Researcher: The binder covers a stretch of beta sheet, with neighboring helices and loops, on a RidA family protein from Hyphomicrobiales.

The target sequence is: MTGQAKVDDTLLADAAYLPGQVANLTRGASVTAQTNEILERINDMLLREGTDKSEIILANIWLRDLASFEEMNRVWGAWMPDGGTPRRATFEDKNLPPMCAVRIDVAASRKSGGRQIF

The starting minibinder, 70 residues long, is: GPDVMEIPIIPSAIARYLGPFPEDDIASRVLEERVEIYRSIKEVYFDDTPYRLEVVERDGRPWIVLRRIR

Modelled complex:
């Protein structure tokens, strides 16, 4: 896995880390619906930070049931920019908040020439 | 991906391989609580590849060992 090497320490130190996101409007709905809501909110949060989803370098995804991986992964893949493949880990967490099937945590690099507030 | 990955449970190593743990969760947890979270996790997808996760003791410190499943 030499092509999926660990993320550079400098990028990690300078990254914007978002609070982990779960569904609000789509709690109790499908993994697809919850993942879509979460990713749209992450997109908006990144834009407010002066960056965007193409700058995501790391992601953790937490699924109440890991059997939902392929359903979540389909939504993620459709959302991610062409050619973007941030390093990603997906875990099972039976203790997500009630009716939440998905949580997503991301870190994104800040655009070059921007402020260095990390 | 590799068939086996071994990651010491320290902040910099975790960040490189397993991505961000929520910063508020990490900041609010002692090392023992973080280790217990990993002990409760049986399987992880690293990118698109499933691995079995085990926590082992090595040289007096805890490590995460990921073994590729398929």
């Amino acid at each position: 896995m030499t092509g999926q090497a660990k993320v550079d320490d400098t990028l990690l130190a300078d990254a914007a880390y978002l609070p982990g996101q779960v569904a609000n409007l789509t709690r109790g709905a499908s993994v697809t619906a919850q993942t879509n809501e979460i990713l749209e909110r992450i997109n908006d949060m990144l834009l407010r930070e002066g960056t965007d989803k193409s700058e995501i370098i790391l992601a953790n995804i937490w699924l109440r049931d890991l059997a939902s991986f392929e359903e979540m992964n389909r939504v993620w893949g459709a959302w991610m920019p062409d050619g973007g493949t941030p390093r990603r880990a997906t875990f099972e967490d039976k203790n997500l908040p009630p009716m939440c099937a998905v949580r997503i945590d991301v870190a994104a690099s800040r655009k070059s020439g921007g402020r260095q507030i990390f | 991906g590799p068939d086996v990955m071994e990651i010491p449970i320290i902040p910099s190593a975790i960040a490189r391989y397993l991505g961000p743990f929520p910063e508020d969760d990490i900041a609010s947890r002692v090392l023992e609580e973080r280790v217990e979270i990993y002990r409760s996790i049986k399987e992880v997808y690293f990118d698109d590849t499933p691995y079995r996760l085990e926590v082992v003791e090595r040289d007096g410190r805890p490590w995460i060992v990921l073994r590729r499943i398929r």

How do they meet?

Modeller: The binder's second strand and following loop pair with the backbone of target T90 and R88. Its first helix and the next loop lie across target N60 and F91. All structures and binding effects here are computed, and none has been checked by experiment. Each design is compared with the parent, meaning the best design so far.

Researcher: What does D47P do?

Modeller: Binder D47, just past the second strand, hydrogen bonds with target R88, including backbone to backbone. The design ranks far lower, and no reliable bound arrangement emerges. Proline has no backbone NH and restricts the chain's shape, so it probably disrupts that pairing.

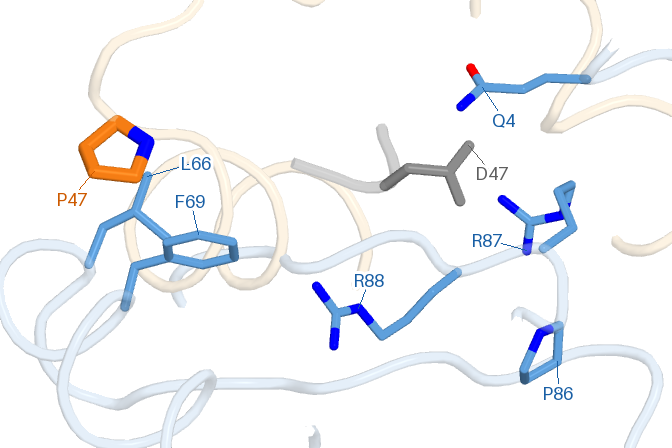
D47P laid onto the parent's pose, with the old side chain gray, the new one orange, and target residues including P86, R87 and R88 blue. Each close-up shows one of several predicted models, with close polar atoms joined by dashes; a bond that most other predictions lack is treated as absent in the text.

Researcher: And P20A, in the loop after the first helix?

Modeller: Binder P20 rests against target Y17, L58, A59, D105 and V106, and its backbone hydrogen bonds to N60. Predicted binding is about the same. Alanine only grazes N60, so the proline's broad packing seems to contribute less than its extent suggests. P20 stays.

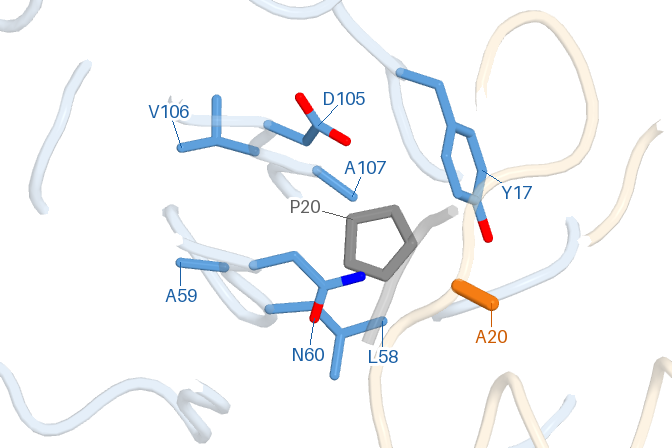
P20A among target Y17, L58, N60 and D105.

Researcher: What about P2Y?

Modeller: P2, in the binder's N-terminal loop, has no lasting contact with the target. With tyrosine, the design is predicted to bind worse. The ring lies against target G3, which does not explain the decline.

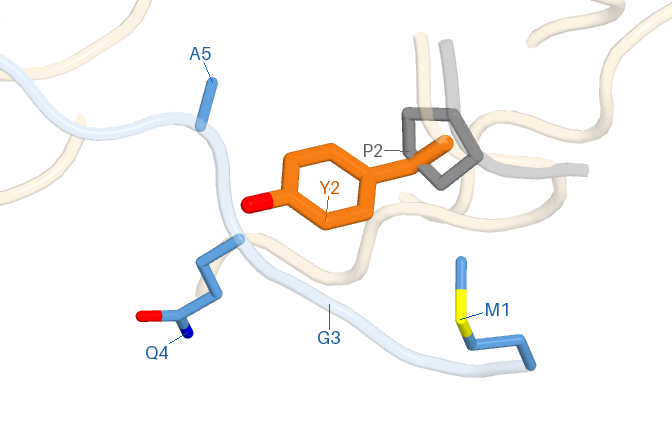
P2Y near target M1, G3, Q4 and A5.

Researcher: How does G19Y fare?

Modeller: Binder G19, in the loop beyond the first helix, brushes target L58 and N60. The ranking hardly moves, so glycine remains. Y19 makes a backbone hydrogen bond to N60, and binder D47 gains a salt bridge with target R87, but these additions bring no evident benefit.

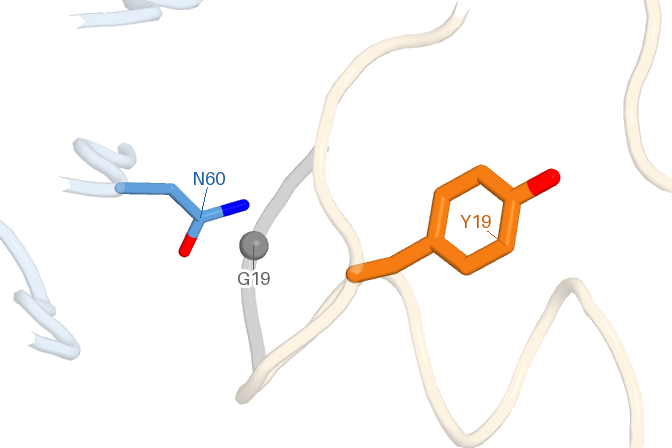
G19Y beside target N60, with the parent laid onto the new pose.

Researcher: Back at the N-terminus, what does P2S do?

Modeller: It replaces the same unengaged proline, and the design ranks about level with the parent. Serine finds no regular partner on the target either, which fits the neutral result. The mutation is not kept.

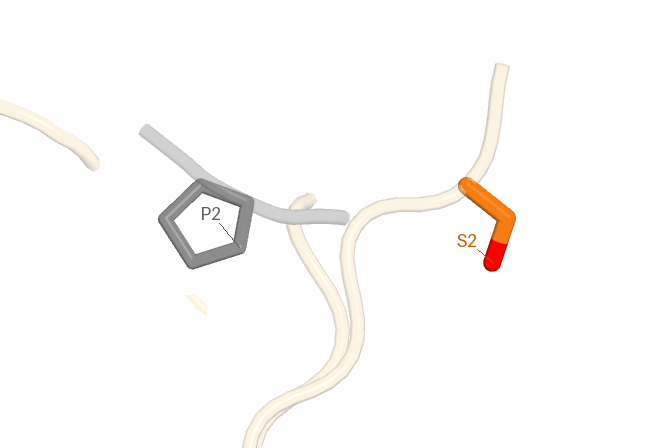
P2S, with no target residue close enough to draw.

Researcher: And P50L?

Modeller: P50 sits in the binder's third strand without a consistent target contact. This design is predicted to bind better and becomes the parent. Leucine just reaches target L66, while the binder shifts, losing the salt bridge from its R16 to target D9 and the packing of its E43 against L66. Those contacts hardly explain a gain. Leucine may instead suit the strand better than proline does.

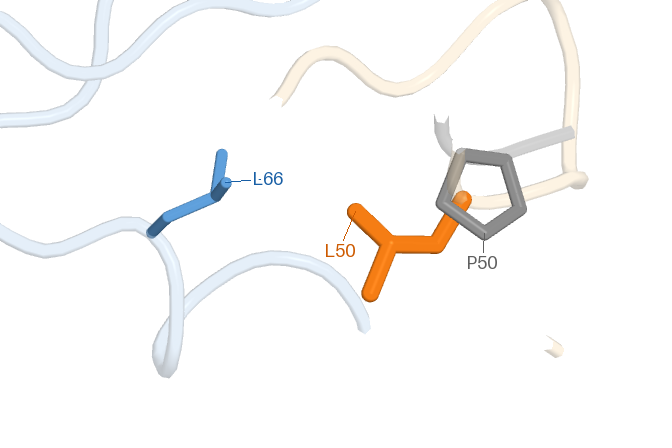
P50L next to target L66.

Researcher: What happens with L18H?

Modeller: In this parent, L18 of the first helix hydrogen bonds through its backbone to target N60. Histidine ranks far lower. The binder can no longer be placed with confidence, so I can only infer that a polar ring is a poor substitute for leucine near target A89 and F91.

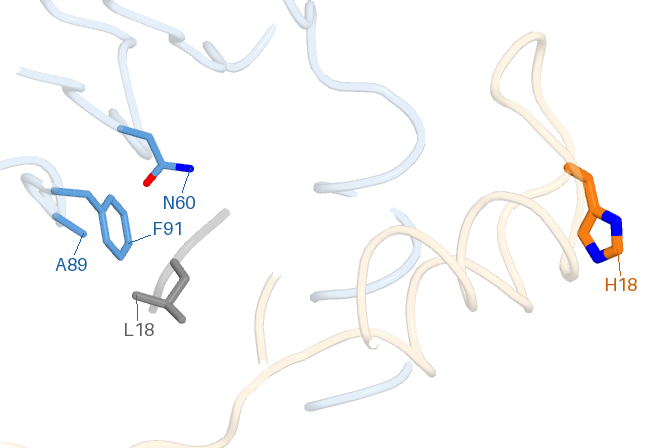
L18H laid onto the parent's pose, by target N60, A89 and F91.

Researcher: How about F46V, in the second strand?

Modeller: Binder F46 currently leans on target A89. The design ranks higher, and F46V is carried forward alongside P50L. Valine only skims target R87 and R88, but binder L18 now packs against A89, and binder A15 against target L12. Removing the bulky ring may let the helix settle closer.

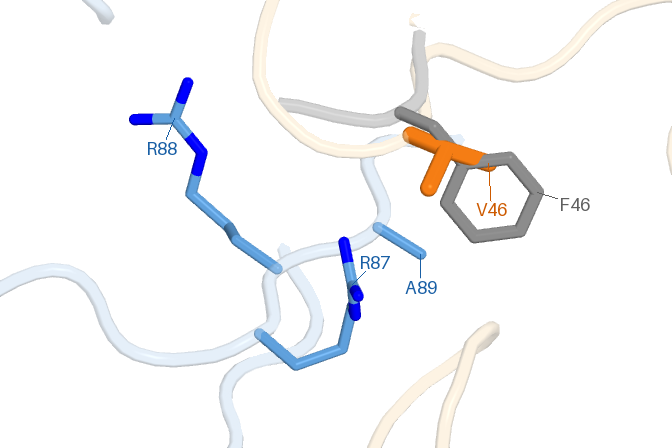
F46V alongside target R87, R88 and A89.

Researcher: What does L18Q do in that parent?

Modeller: Binder L18 now touches target A89 and F91, besides its backbone bond to N60. Predicted binding is far worse. The binder takes a different pose, in which glutamine has no persistent target contact. Its polar amide probably cannot stand in for leucine on this hydrophobic patch.

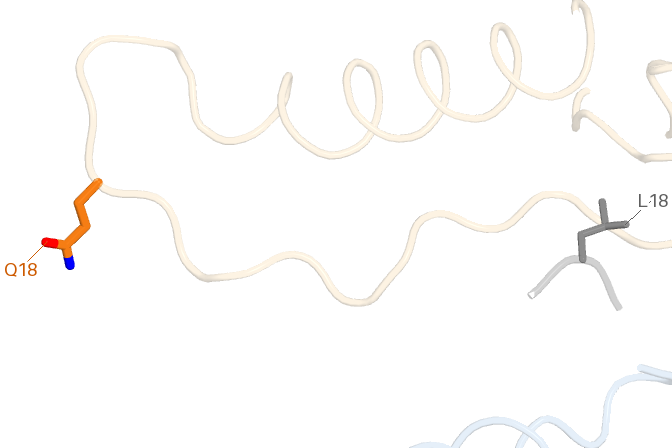
L18Q, with the parent laid onto the new pose and no target residue near enough to draw.

Researcher: And F21G?

Modeller: Binder loop residue F21 lies against target W62 in the starting design, but has no stable contact in the present parent. Glycine is predicted to bind better, so it joins the retained mutations. Its backbone hydrogen bonds to target N60, and binder P22 meets target F91, although binder A15 leaves target L12. Glycine's flexibility plausibly lets the loop fit against the sheet.

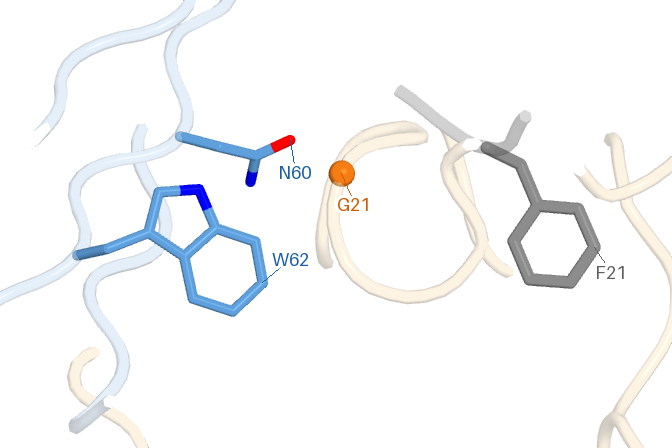
F21G near target N60 and W62, with the parent laid onto the new pose.

Researcher: What comes of D47H?

Modeller: Binder D47 has a salt bridge with target R87 as well as its hydrogen bonds to R88. The design ranks lower. Histidine preserves the backbone pairing and rests against R87, but loses the salt bridge and the other bonds to R88. A negative charge seems better suited to these arginines.

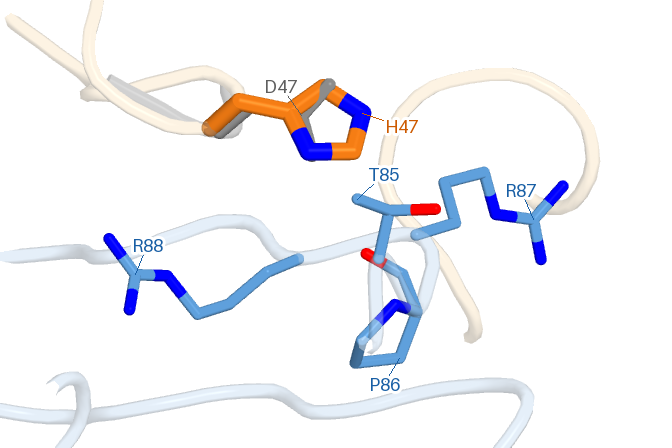
D47H beside target T85, P86, R87 and R88.

Researcher: What about V46I?

Modeller: Binder V46 sits against target R87 in this parent. Isoleucine is predicted to bind worse. It makes only glancing contact with target R87, R88 and A89. Since valine also outranks phenylalanine, this strand position may have little room for a larger side chain.

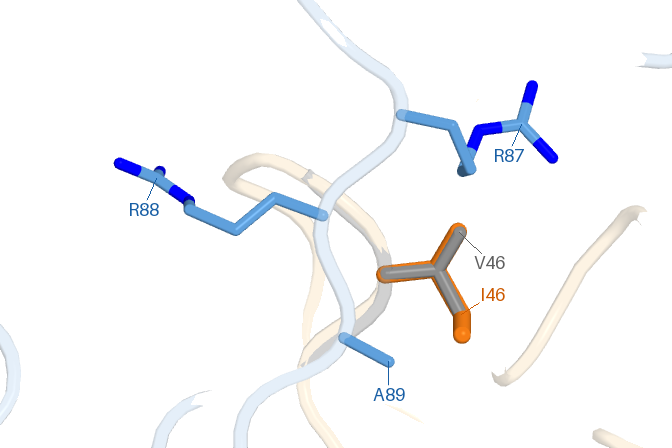
V46I facing target R87, R88 and A89.

Researcher: And Y17I, in the binder's first helix?

Modeller: The binder's Y17 lightly touches target R87 and A89. The ranking is essentially unchanged, and the parent stands. Isoleucine makes the same faint contacts, suggesting that the aromatic ring matters little here.

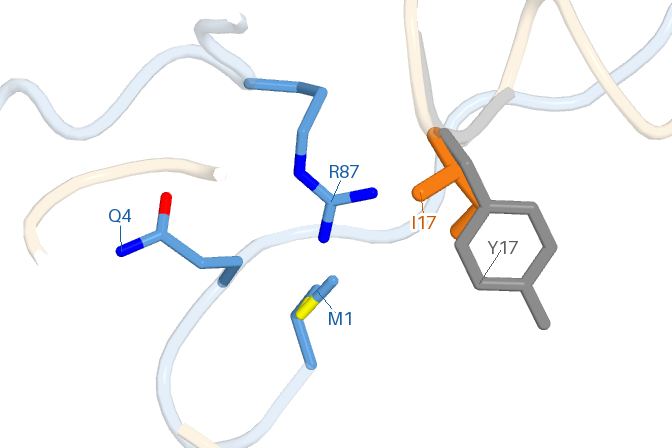
Binder Y17I near target M1, Q4 and R87.

Researcher: How does L50F compare?

Modeller: Binder L50, in the third strand, just grazes target L66. Phenylalanine ranks far lower and leaves no dependable pose to inspect. Its larger, rigid ring might crowd the strand's surroundings. Simply replacing the original proline with something hydrophobic is apparently not enough.

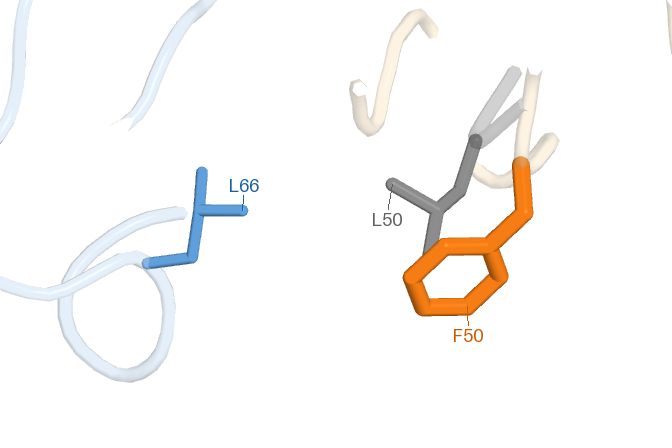
L50F by target L66.

Researcher: What does R16Y do?

Modeller: Binder R16, in the first helix, again forms a salt bridge with target D9 in this parent, and its backbone bonds to target R87. The design is predicted to bind worse. Tyrosine packs and hydrogen bonds with target Q4 and R87, and the binder shifts. Its A15 meets target L12 and its P20 meets target A59 and N60, while its P22 leaves F91. The additions probably fail to repay the lost charge pair and F91 contact.

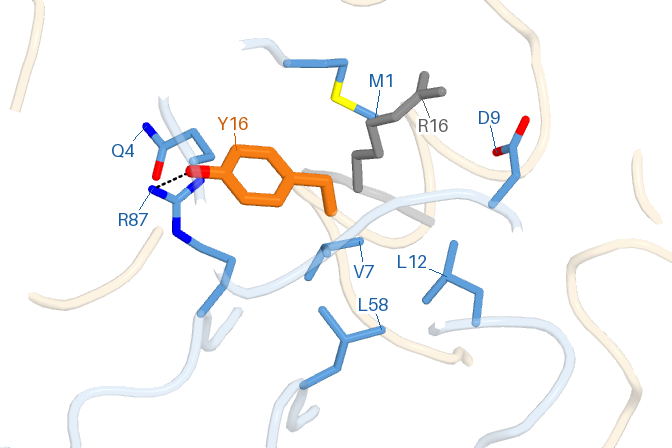
R16Y among target Q4, D9, L12 and R87.

Researcher: And D47L?

Modeller: Binder D47 pairs its charge with target R87 and hydrogen bonds to R88. With leucine, the design ranks far lower. The pose moves, and of those contacts only the backbone pairing with R88 survives. As with proline and histidine, losing the carboxylate is a likely cost.

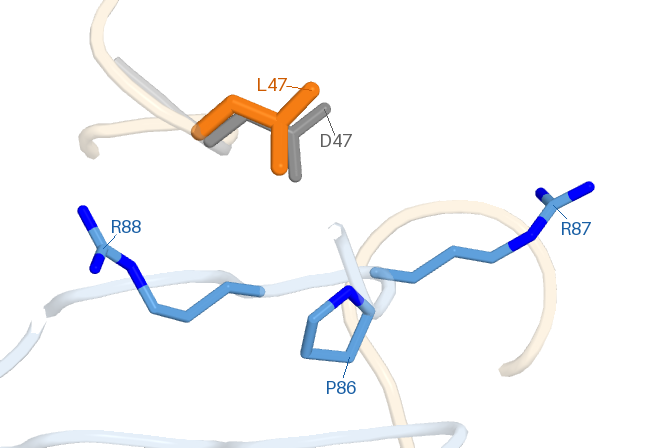
D47L next to target P86, R87 and R88.

Researcher: What about L18I?

Modeller: Binder L18 lies against target F91 and bonds through its backbone to N60. Isoleucine is predicted to bind far worse. It still touches F91, but both it and binder G21 lose their N60 bonds, and binder P22 loses F91. Binder Y17 gains packing with target M1 and a backbone bond to R87. Branching next to the backbone may distort the helix end and loop, so shape appears to matter as well as hydrophobicity.

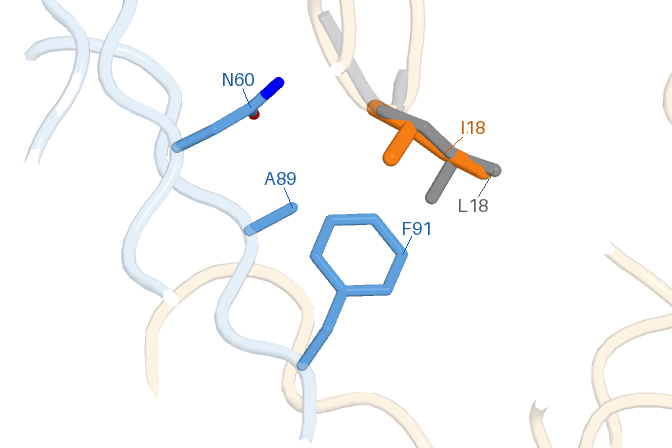
L18I beside target N60, A89 and F91.

Researcher: Which design ranks highest overall?

Modeller: The one combining P50L, F46V and F21G. It ranks far higher than the start, and its interface is predicted with confidence.

Its sequence is: GPDVMEIPIIPSAIARYLGPGPEDDIASRVLEERVEIYRSIKEVYVDDTLYRLEVVERDGRPWIVLRRIR

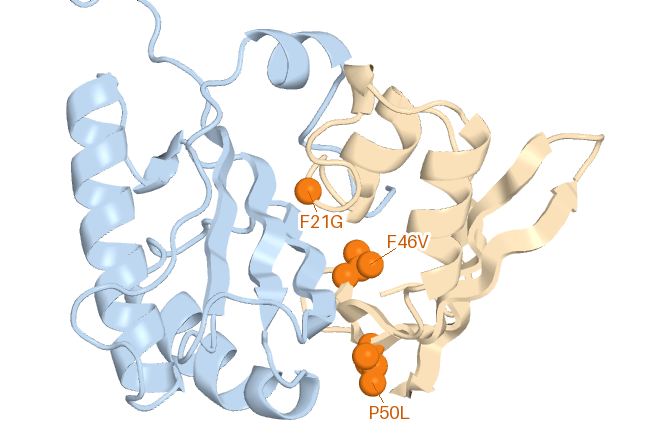
The whole complex, with the target pale blue, the binder pale orange, and the changes F21G, F46V and P50L as orange spheres.

Researcher: What does this target want from a binder?

Modeller: The predictions favor backbone pairing with target R88 and T90, with aspartate at binder position 47 beside target R87. They also favor leucine at binder 18, by target N60 and F91, and arginine over tyrosine at 16, opposite target D9. Binder I41 and V44 cover target F91, binder Y45 covers target L66 and F69, and binder D48 engages target N73 and R88, though no mutation tests those positions.

Around that core, the predictions prefer a flexible glycine at binder 21, a compact valine at 46 and leucine at 50. They disfavor proline, histidine or leucine at 47, polar or beta-branched replacements at 18, extra bulk at 46 or 50, and tyrosine at 2. Added contacts alone do not reliably improve predicted binding, and side chains that let the backbone fit this sheet appear to matter more.